# Fitting a helical minibinder to an FHA domain

A surface that mixes hydrophobic side chains with carboxylates poses a chemical problem: a binder must cover the nonpolar groups without stripping water from charges that it cannot pair. The site considered here, on an FHA domain-containing protein from Photobacterium, is such a surface, formed by strands and their adjoining loops.

Target sequence: MKVELMIVNDQYFELSYPLKNEFSIEGGTIGSNVHCDWCLNDNRWKLKDIHCYISFENDMFYITDFSDQIYINESLVAIGFDITVRLNKNDILYIGPYVIKVSFLNS

The binder has 80 residues and meets the site with its first two helices.

Starting sequence: SELQRAIREFNRALRAAVAYLIRQYGGNSALIDQLFSVFKAAKETKRKVESLGGNEAAQIAVLREQTRIFREQLREAKRQ

Modelled complex:
């Protein structure tokens, strides 16, 4: 079982990294540090070293915000530092300048 | 189930250690290395648990050992 996060506003960036990343039940980190599972770096806007991470529990995927700067769907309030929310199909995440669509992949 | 409880405790211990270290990080390279080592250990534990499919007792033992290690890492970090 995997979750896919895909940047859908890529026309605004000169990306040296993949436009999408798949996370398994192992989860993973997103951030500007080279050791993140999905390293997102842009000269104009820099994410935290470990900006957020993806986890799996009870057959569901979650995102934990370590930046206090991640927004989901229509929310005008950030998810919040150390706050975890469940990911649903077609959720839209706003992580730094990136607009990211959530999809689930059958294993 | 006992396995589901072990998984919940593992995730809770992981999150507590990570959250504390991120709050203390402040650009400290030793703490960032420790953060990535914690995430690496979590991934290795999940891979091991997956490889032990069909053996719940072994899965629980692996989860509980790593949970103990995360809790000790958090205690040590707080002593700093």
């Amino acid at each position: 079982m995997k979750v896919e996060l895909m940047i859908v506003n890529d026309q605004y960036f000169e990306l040296s990294y993949p436009l999408k990343n798949e996370f398994s039940i192992e989860g993973g980190t997103i951030g500007s540090n080279v050791h993140c599972d999905w390293c997102l770096n842009d000269n104009r806007w820099k994410l935290k070293d470990i900006h957020c991470y993806i986890s799996f529990e009870n057959d569901m995927f979650y995102i934990t915000d370590f930046s206090d700067q991640i927004y989901i769907n229509e929310s005008l309030v950030a998810i919040g530092f150390d706050i975890t929310v469940r990911l649903n199909k077609n959720d839209i995440l706003y992580i730094g300048p990136y607009v990211i669509k959530v999809s689930f992949l059958n294993s | 189930s006992e396995l589901q409880r072990a998984i919940r405790e593992f995730n809770r211990a992981l999150r507590a250690a990570v959250a504390y270290l991120i709050r203390q990080y402040g650009g400290n390279s030793a703490l960032i290395d420790q953060l990535f080592s914690v995430f690496k250990a979590a991934k290795e534990t999940k891979r091991k648990v997956e490889s032990l499919g069909g053996n719940e007792a072994a899965q629980i033992a692996v989860l509980r050992e790593q949970t103990r290690i995360f809790r000790e890492q958090l205690r040590e970090a707080k002593r700093q």

All structures and binding outcomes here are computed, and none is measured experimentally. Each round compares a variant with the parent sequence, the best design up to that point. Substitutions always refer to the binder.

## Nonpolar contacts on helices 1 and 2

In round 1, Phe36Leu + Phe39Thr is predicted to bind much more weakly. On helix 2, Phe36 lies against target Asn33, His35, Cys36 and Ile50, while Phe39 covers target Thr29, Ile50 and Tyr53. Without these rings, the binder cannot be placed reliably. Lost nonpolar surface is a likely cause, although the pair does not reveal which substitution matters.

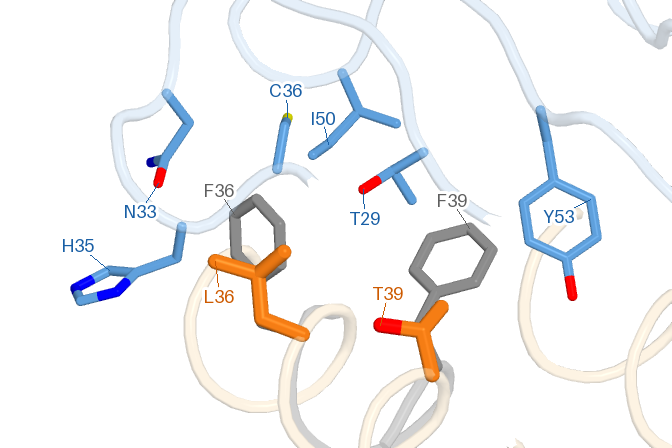
Phe36Leu + Phe39Thr is shown near target His35, Ile50 and Tyr53, with old side chains gray, new ones orange and target residues blue. Only one of the repeated predictions is pictured each time, with dashes for its possible hydrogen bonds; only those that persist from model to model count as bonds in the text.

Round 2 tests Ala19Met, which is predicted to bind worse. Ala19, on helix 1, rests its methyl group against target Asp82, and the methionine variant has no dependable bound arrangement. The helix may approach too closely here to accommodate a long side chain.

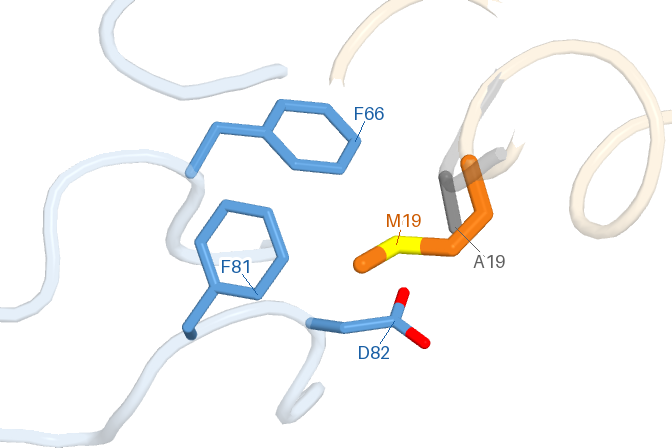
Ala19Met is shown with target Phe66, Phe81 and Asp82.

## The strand contact of helix 1, and helix 3

Asn11Glu, in round 3, is predicted to bind more tightly and enters the parent sequence. Asn11 on helix 1 hydrogen-bonds to target Glu57, whereas Glu11 only grazes target Tyr53, Ser55, Phe56 and Glu57. Elsewhere, binder Arg15 gains contact with target Thr64 and Ala19 with target Phe81, while Ile32 leaves target Ile50. The benefit may come from a small shift in how the binder sits.

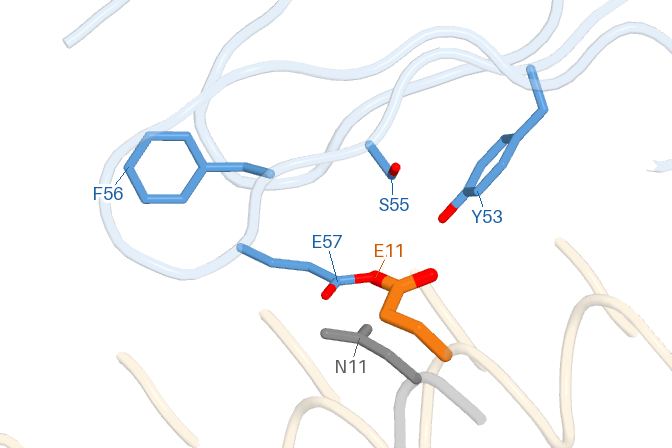
Asn11Glu is shown with target Tyr53, Ser55, Phe56 and Glu57.

With Gln66Met in round 4, the design is predicted to bind much more tightly, and the substitution is carried forward. Neither side chain at this helix 3 position makes a lasting contact with the target, although binder Gln4 now touches target Asn58. Methionine might improve the packing between the binder's helices, but the contacts do not explain so large a gain.

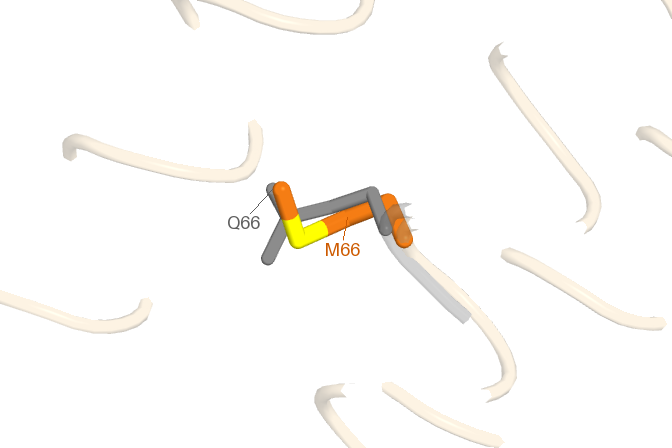
Gln66Met is shown on helix 3, with no target residue near enough to draw.

## Facing target Ile50, Phe66 and Phe81

Round 5 introduces Leu35Phe, and the variant is predicted to bind much worse. Leu35 on helix 2 meets target Ile50 in an aliphatic contact, but with phenylalanine the binder's position becomes uncertain. Both residues are hydrophobic, so the bulk and rigidity of the ring are the probable difficulty.

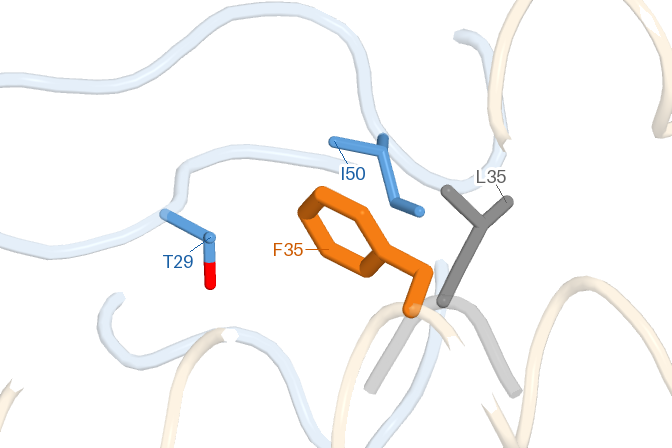
Leu35Phe is shown with target Thr29 and Ile50.

The round 6 pair, Ala19Trp + Ile22Phe, is predicted to bind far more weakly. In the parent sequence, Ala19 touches target Phe81 and Asp82, and Ile22 nestles against target Phe66 and Phe81. No convincing complex emerges for the variant. Enlarging neighboring turns of helix 1 plausibly crowds this patch, though neither substitution can be blamed alone.

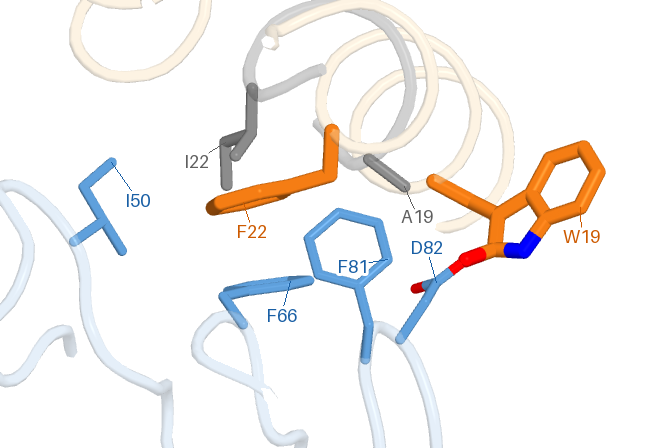
Ala19Trp + Ile22Phe is shown with target Ile50, Phe66, Phe81 and Asp82.

## Helix 1 across the target strands

In round 7, Glu11Asp is predicted to bind much more weakly. In the current parent sequence, Glu11 hydrogen-bonds to target Tyr53. Aspartate, one methylene shorter, loses that bond and puts its negative charge near target Glu57. Binder Lys46 also leaves target Glu26 for the backbone of target Phe56. An acid at position 11 apparently needs enough reach to find a partner and avoid repulsion.

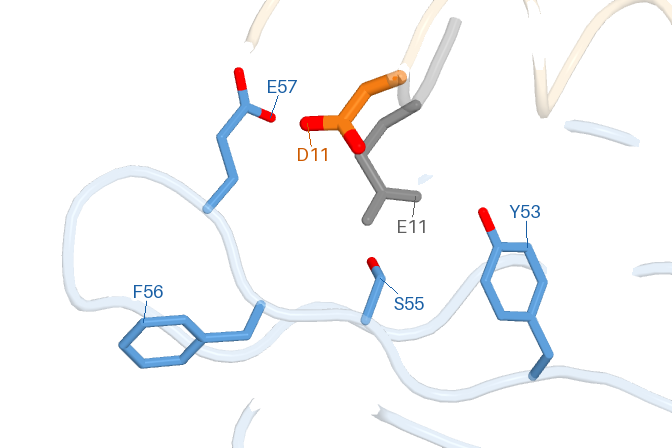
Glu11Asp is shown with target Tyr53, Ser55, Phe56 and Glu57.

Arg15Glu, the charge reversal of round 8, is predicted to bind much worse. Arg15 lies along target Thr64 and hydrogen-bonds to target Thr84. Glutamate gives up these contacts and brings a carboxylate close to target Asp82, which probably repels it. The bond from binder Glu11 to target Tyr53 also disappears.

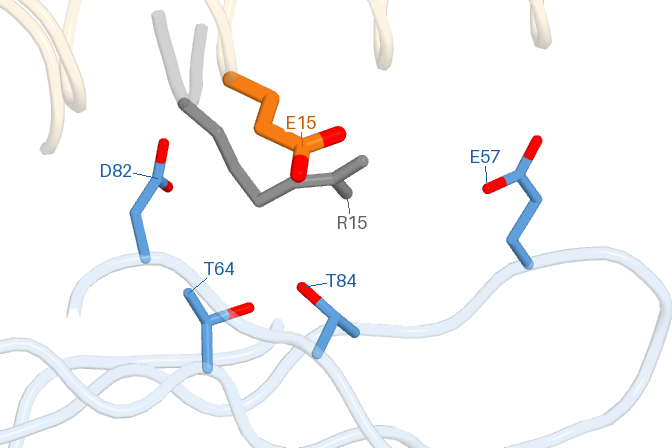
Arg15Glu is shown with target Glu57, Thr64, Asp82 and Thr84.

Round 9 tests Leu14Lys, which is predicted to bind far more weakly. Leu14 presses against target Tyr53, whereas lysine hydrogen-bonds to it. Binder Glu11 loses its own bond to that tyrosine, and Arg15 leaves target Thr64. New polar contacts, including a salt bridge from binder Arg23 to target Asp82, seem a poor exchange for nonpolar cover on the ring.

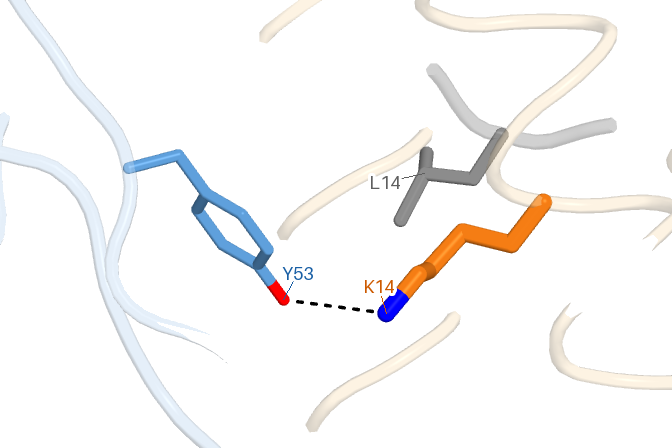
Leu14Lys is shown with target Tyr53.

## Around target Asp49, Ile50 and Phe81

In round 10, Tyr25Ala + Leu35Ala is predicted to bind better, and both substitutions join the parent sequence. Ala25 on helix 1 lacks the tyrosine's hydrogen bond to target Asp49, and Ala35 only brushes target Ile50, which binder Ile22 now reaches. Trimming these side chains may let helix 1 settle against the loop. That reading fits the cost of phenylalanine at position 35, but the credit belongs to the pair.

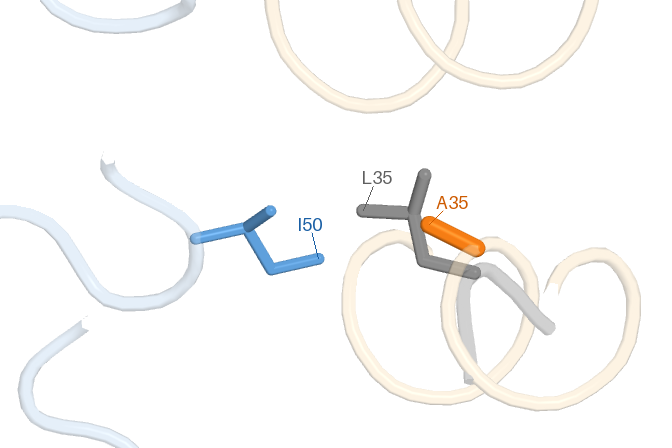
Leu35Ala is shown with target Ile50.

Round 11 combines Ala19Arg + Arg23Ile, and the result is predicted to bind much more weakly. Both original helix 1 residues touch target Phe81, while both replacements meet target Asp82 instead, Arg19 through a salt bridge. Binder Arg15 gains a salt bridge to target Glu57, but Glu11 and Leu14 lose target Tyr53. The new ion pairs apparently cannot repay the lost contact with aromatic residues.

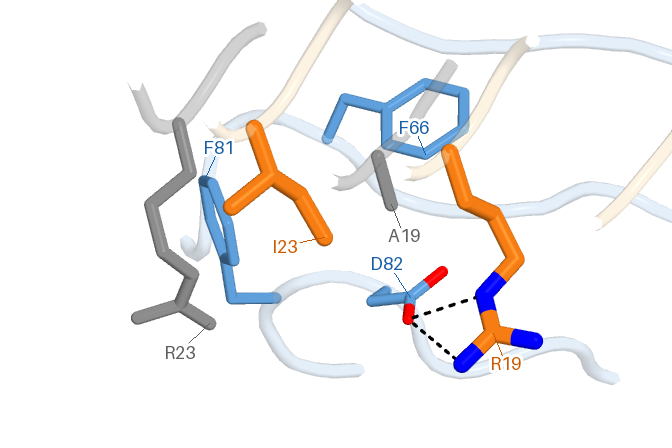
Ala19Arg + Arg23Ile is shown with target Phe66, Phe81 and Asp82.

Ile22Val, in round 12, is predicted to bind much worse. Valine is one carbon smaller and still touches target Ile50, Phe66 and Phe81. However, binder Ala19 now meets target Phe66, and Glu11 and Leu14 part from target Tyr53. The extra carbon of isoleucine may therefore help set the position of the whole helix.

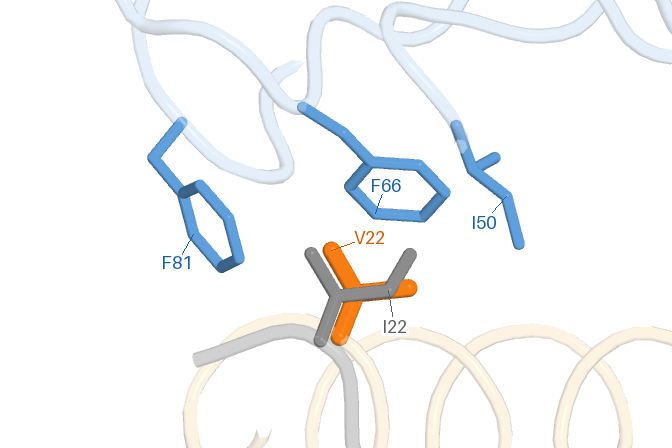
Ile22Val is shown with target Ile50, Phe66 and Phe81.

## The target His35 loop and neighboring strands

Round 13 brings Phe36Ser, which is predicted to bind about as well as the parent sequence and is not retained. The ring's contacts with target Asn33, His35 and Ile50 become glancing, and that with target Cys36 vanishes. Binder Gln4 also leaves target Asn58, so none of these contacts appears essential. This casts suspicion on Phe39Thr in round 1, although that substitution is never tested alone.

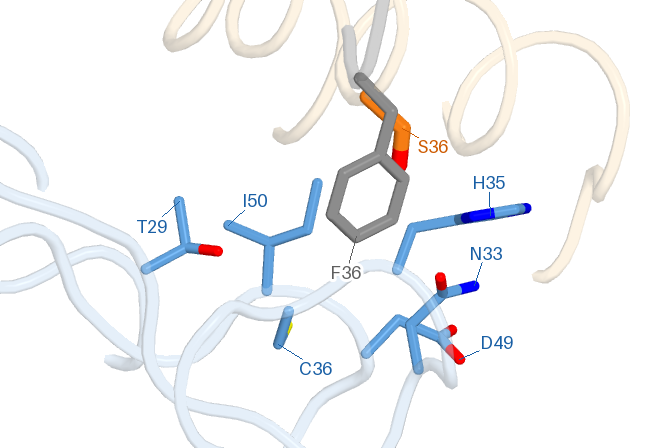
Phe36Ser is shown with target Asn33, His35, Cys36 and Ile50.

With Arg15Phe + Ile32Ala in round 14, the design is predicted to bind far worse. Arg15 contacts target Tyr53, Thr64 and Thr84, and Ile32 leans on target Asp49. The variant has no well-defined placement. Phenylalanine cannot supply arginine's hydrogen bond and alanine offers less surface than isoleucine, so either could contribute.

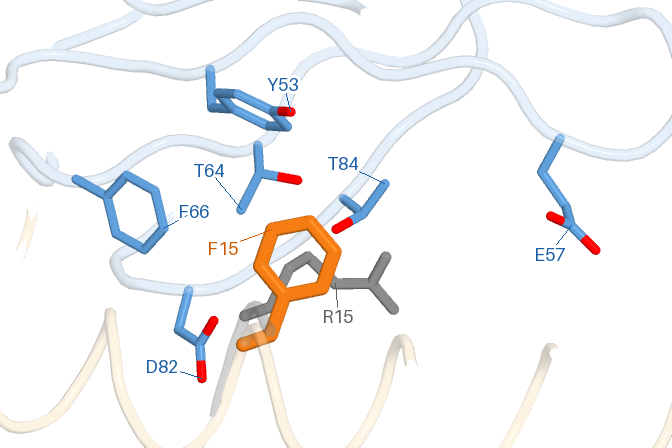
Arg15Phe is shown with target Tyr53, Thr64, Asp82 and Thr84.

In round 15, Leu14Asn is predicted to bind much more weakly. Unlike leucine, asparagine keeps no hold on target Tyr53. Binder Glu11 loses its bond to the same residue, and Ala19 separates from target Phe81. Together with the lysine result, this suggests that position 14 needs a nonpolar side chain.

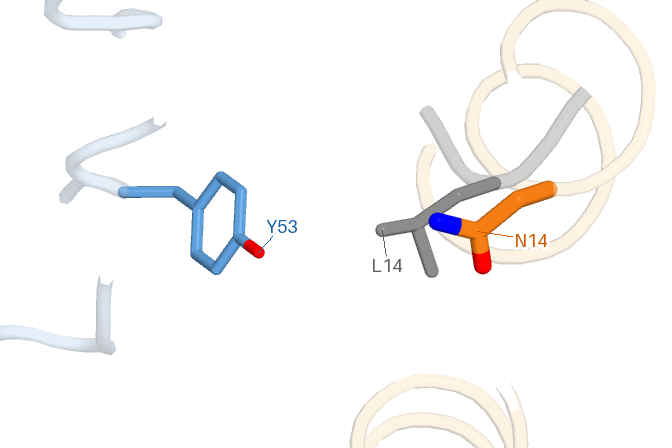
Leu14Asn is shown with target Tyr53.

## Helix 2 and the acidic loops

Glu50Arg, in round 16, is predicted to bind about as tightly as the parent sequence, which keeps glutamate. Binder Glu50 touches target Ile25 and sits near the like charge of target Glu26, whereas arginine forms a salt bridge with that acid. The contacts do not explain the lack of benefit, though water often screens charges at the rim of an interface.

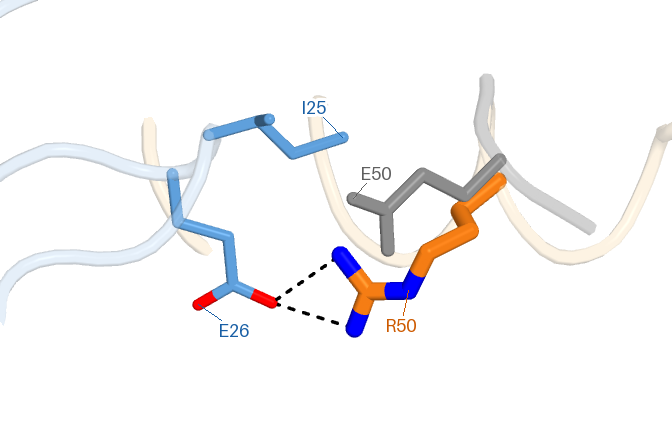
Glu50Arg is shown with target Ile25 and Glu26.

Round 17 tests Ile32Gly, which is predicted to bind worse. Glycine loses isoleucine's contact with target Asp49, and binder Gln4 leaves target Asn58. Besides removing surface, glycine makes the backbone more flexible and may loosen helix 2.

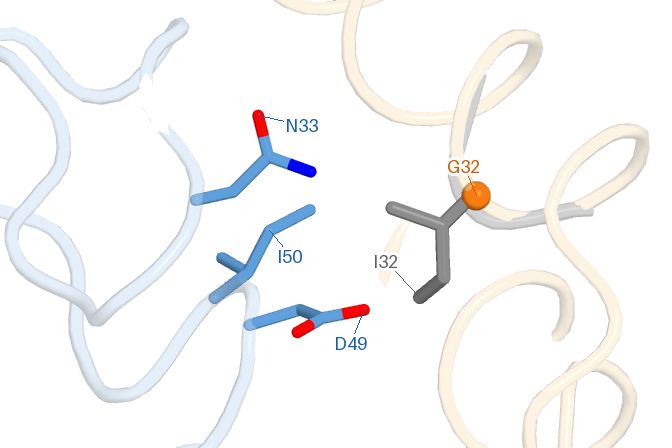
Ile32Gly is shown with target Asn33, Asp49 and Ile50.

## The whole interface

The best design of the series carries Asn11Glu + Tyr25Ala + Leu35Ala + Gln66Met. It is predicted to bind much more tightly than the starting design, and its interface is modelled with confidence.

Final sequence: SELQRAIREFERALRAAVAYLIRQAGGNSALIDQAFSVFKAAKETKRKVESLGGNEAAQIAVLREMTRIFREQLREAKRQ

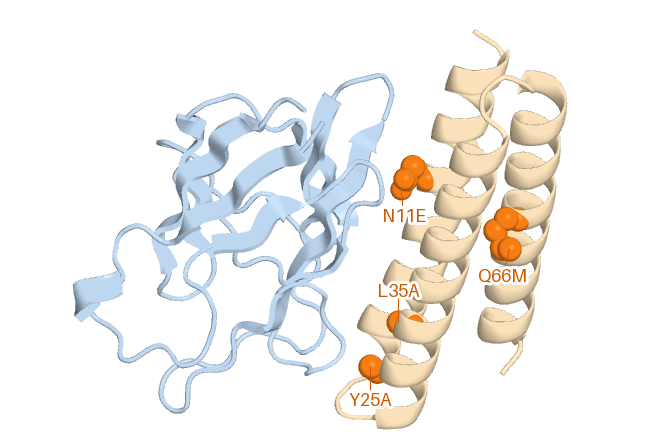
The final complex is shown with the target pale blue, the binder pale orange and the side chains that differ from the start as orange spheres.

The predictions favor a binder whose first helix fits the target closely. Target Tyr53 is best served by nonpolar Leu14 and a hydrogen bond from Glu11, and target Thr64 and Thr84 by the long, positive Arg15. Around target Ile50, Phe66 and Phe81, the preferred combination is a small residue at binder position 19 and isoleucine at 22.

On helix 2, the predictions support keeping Ile32 and probably Phe39, while position 36 tolerates serine and position 50 either charge. They also favor alanines at 25 and 35 together, and methionine at 66, away from the interface. The features to avoid are added bulk at 19 or 35, polar residues at 14, shortened side chains at 22 or 32, aspartate at 11, and an acid at 15 beside target Asp82.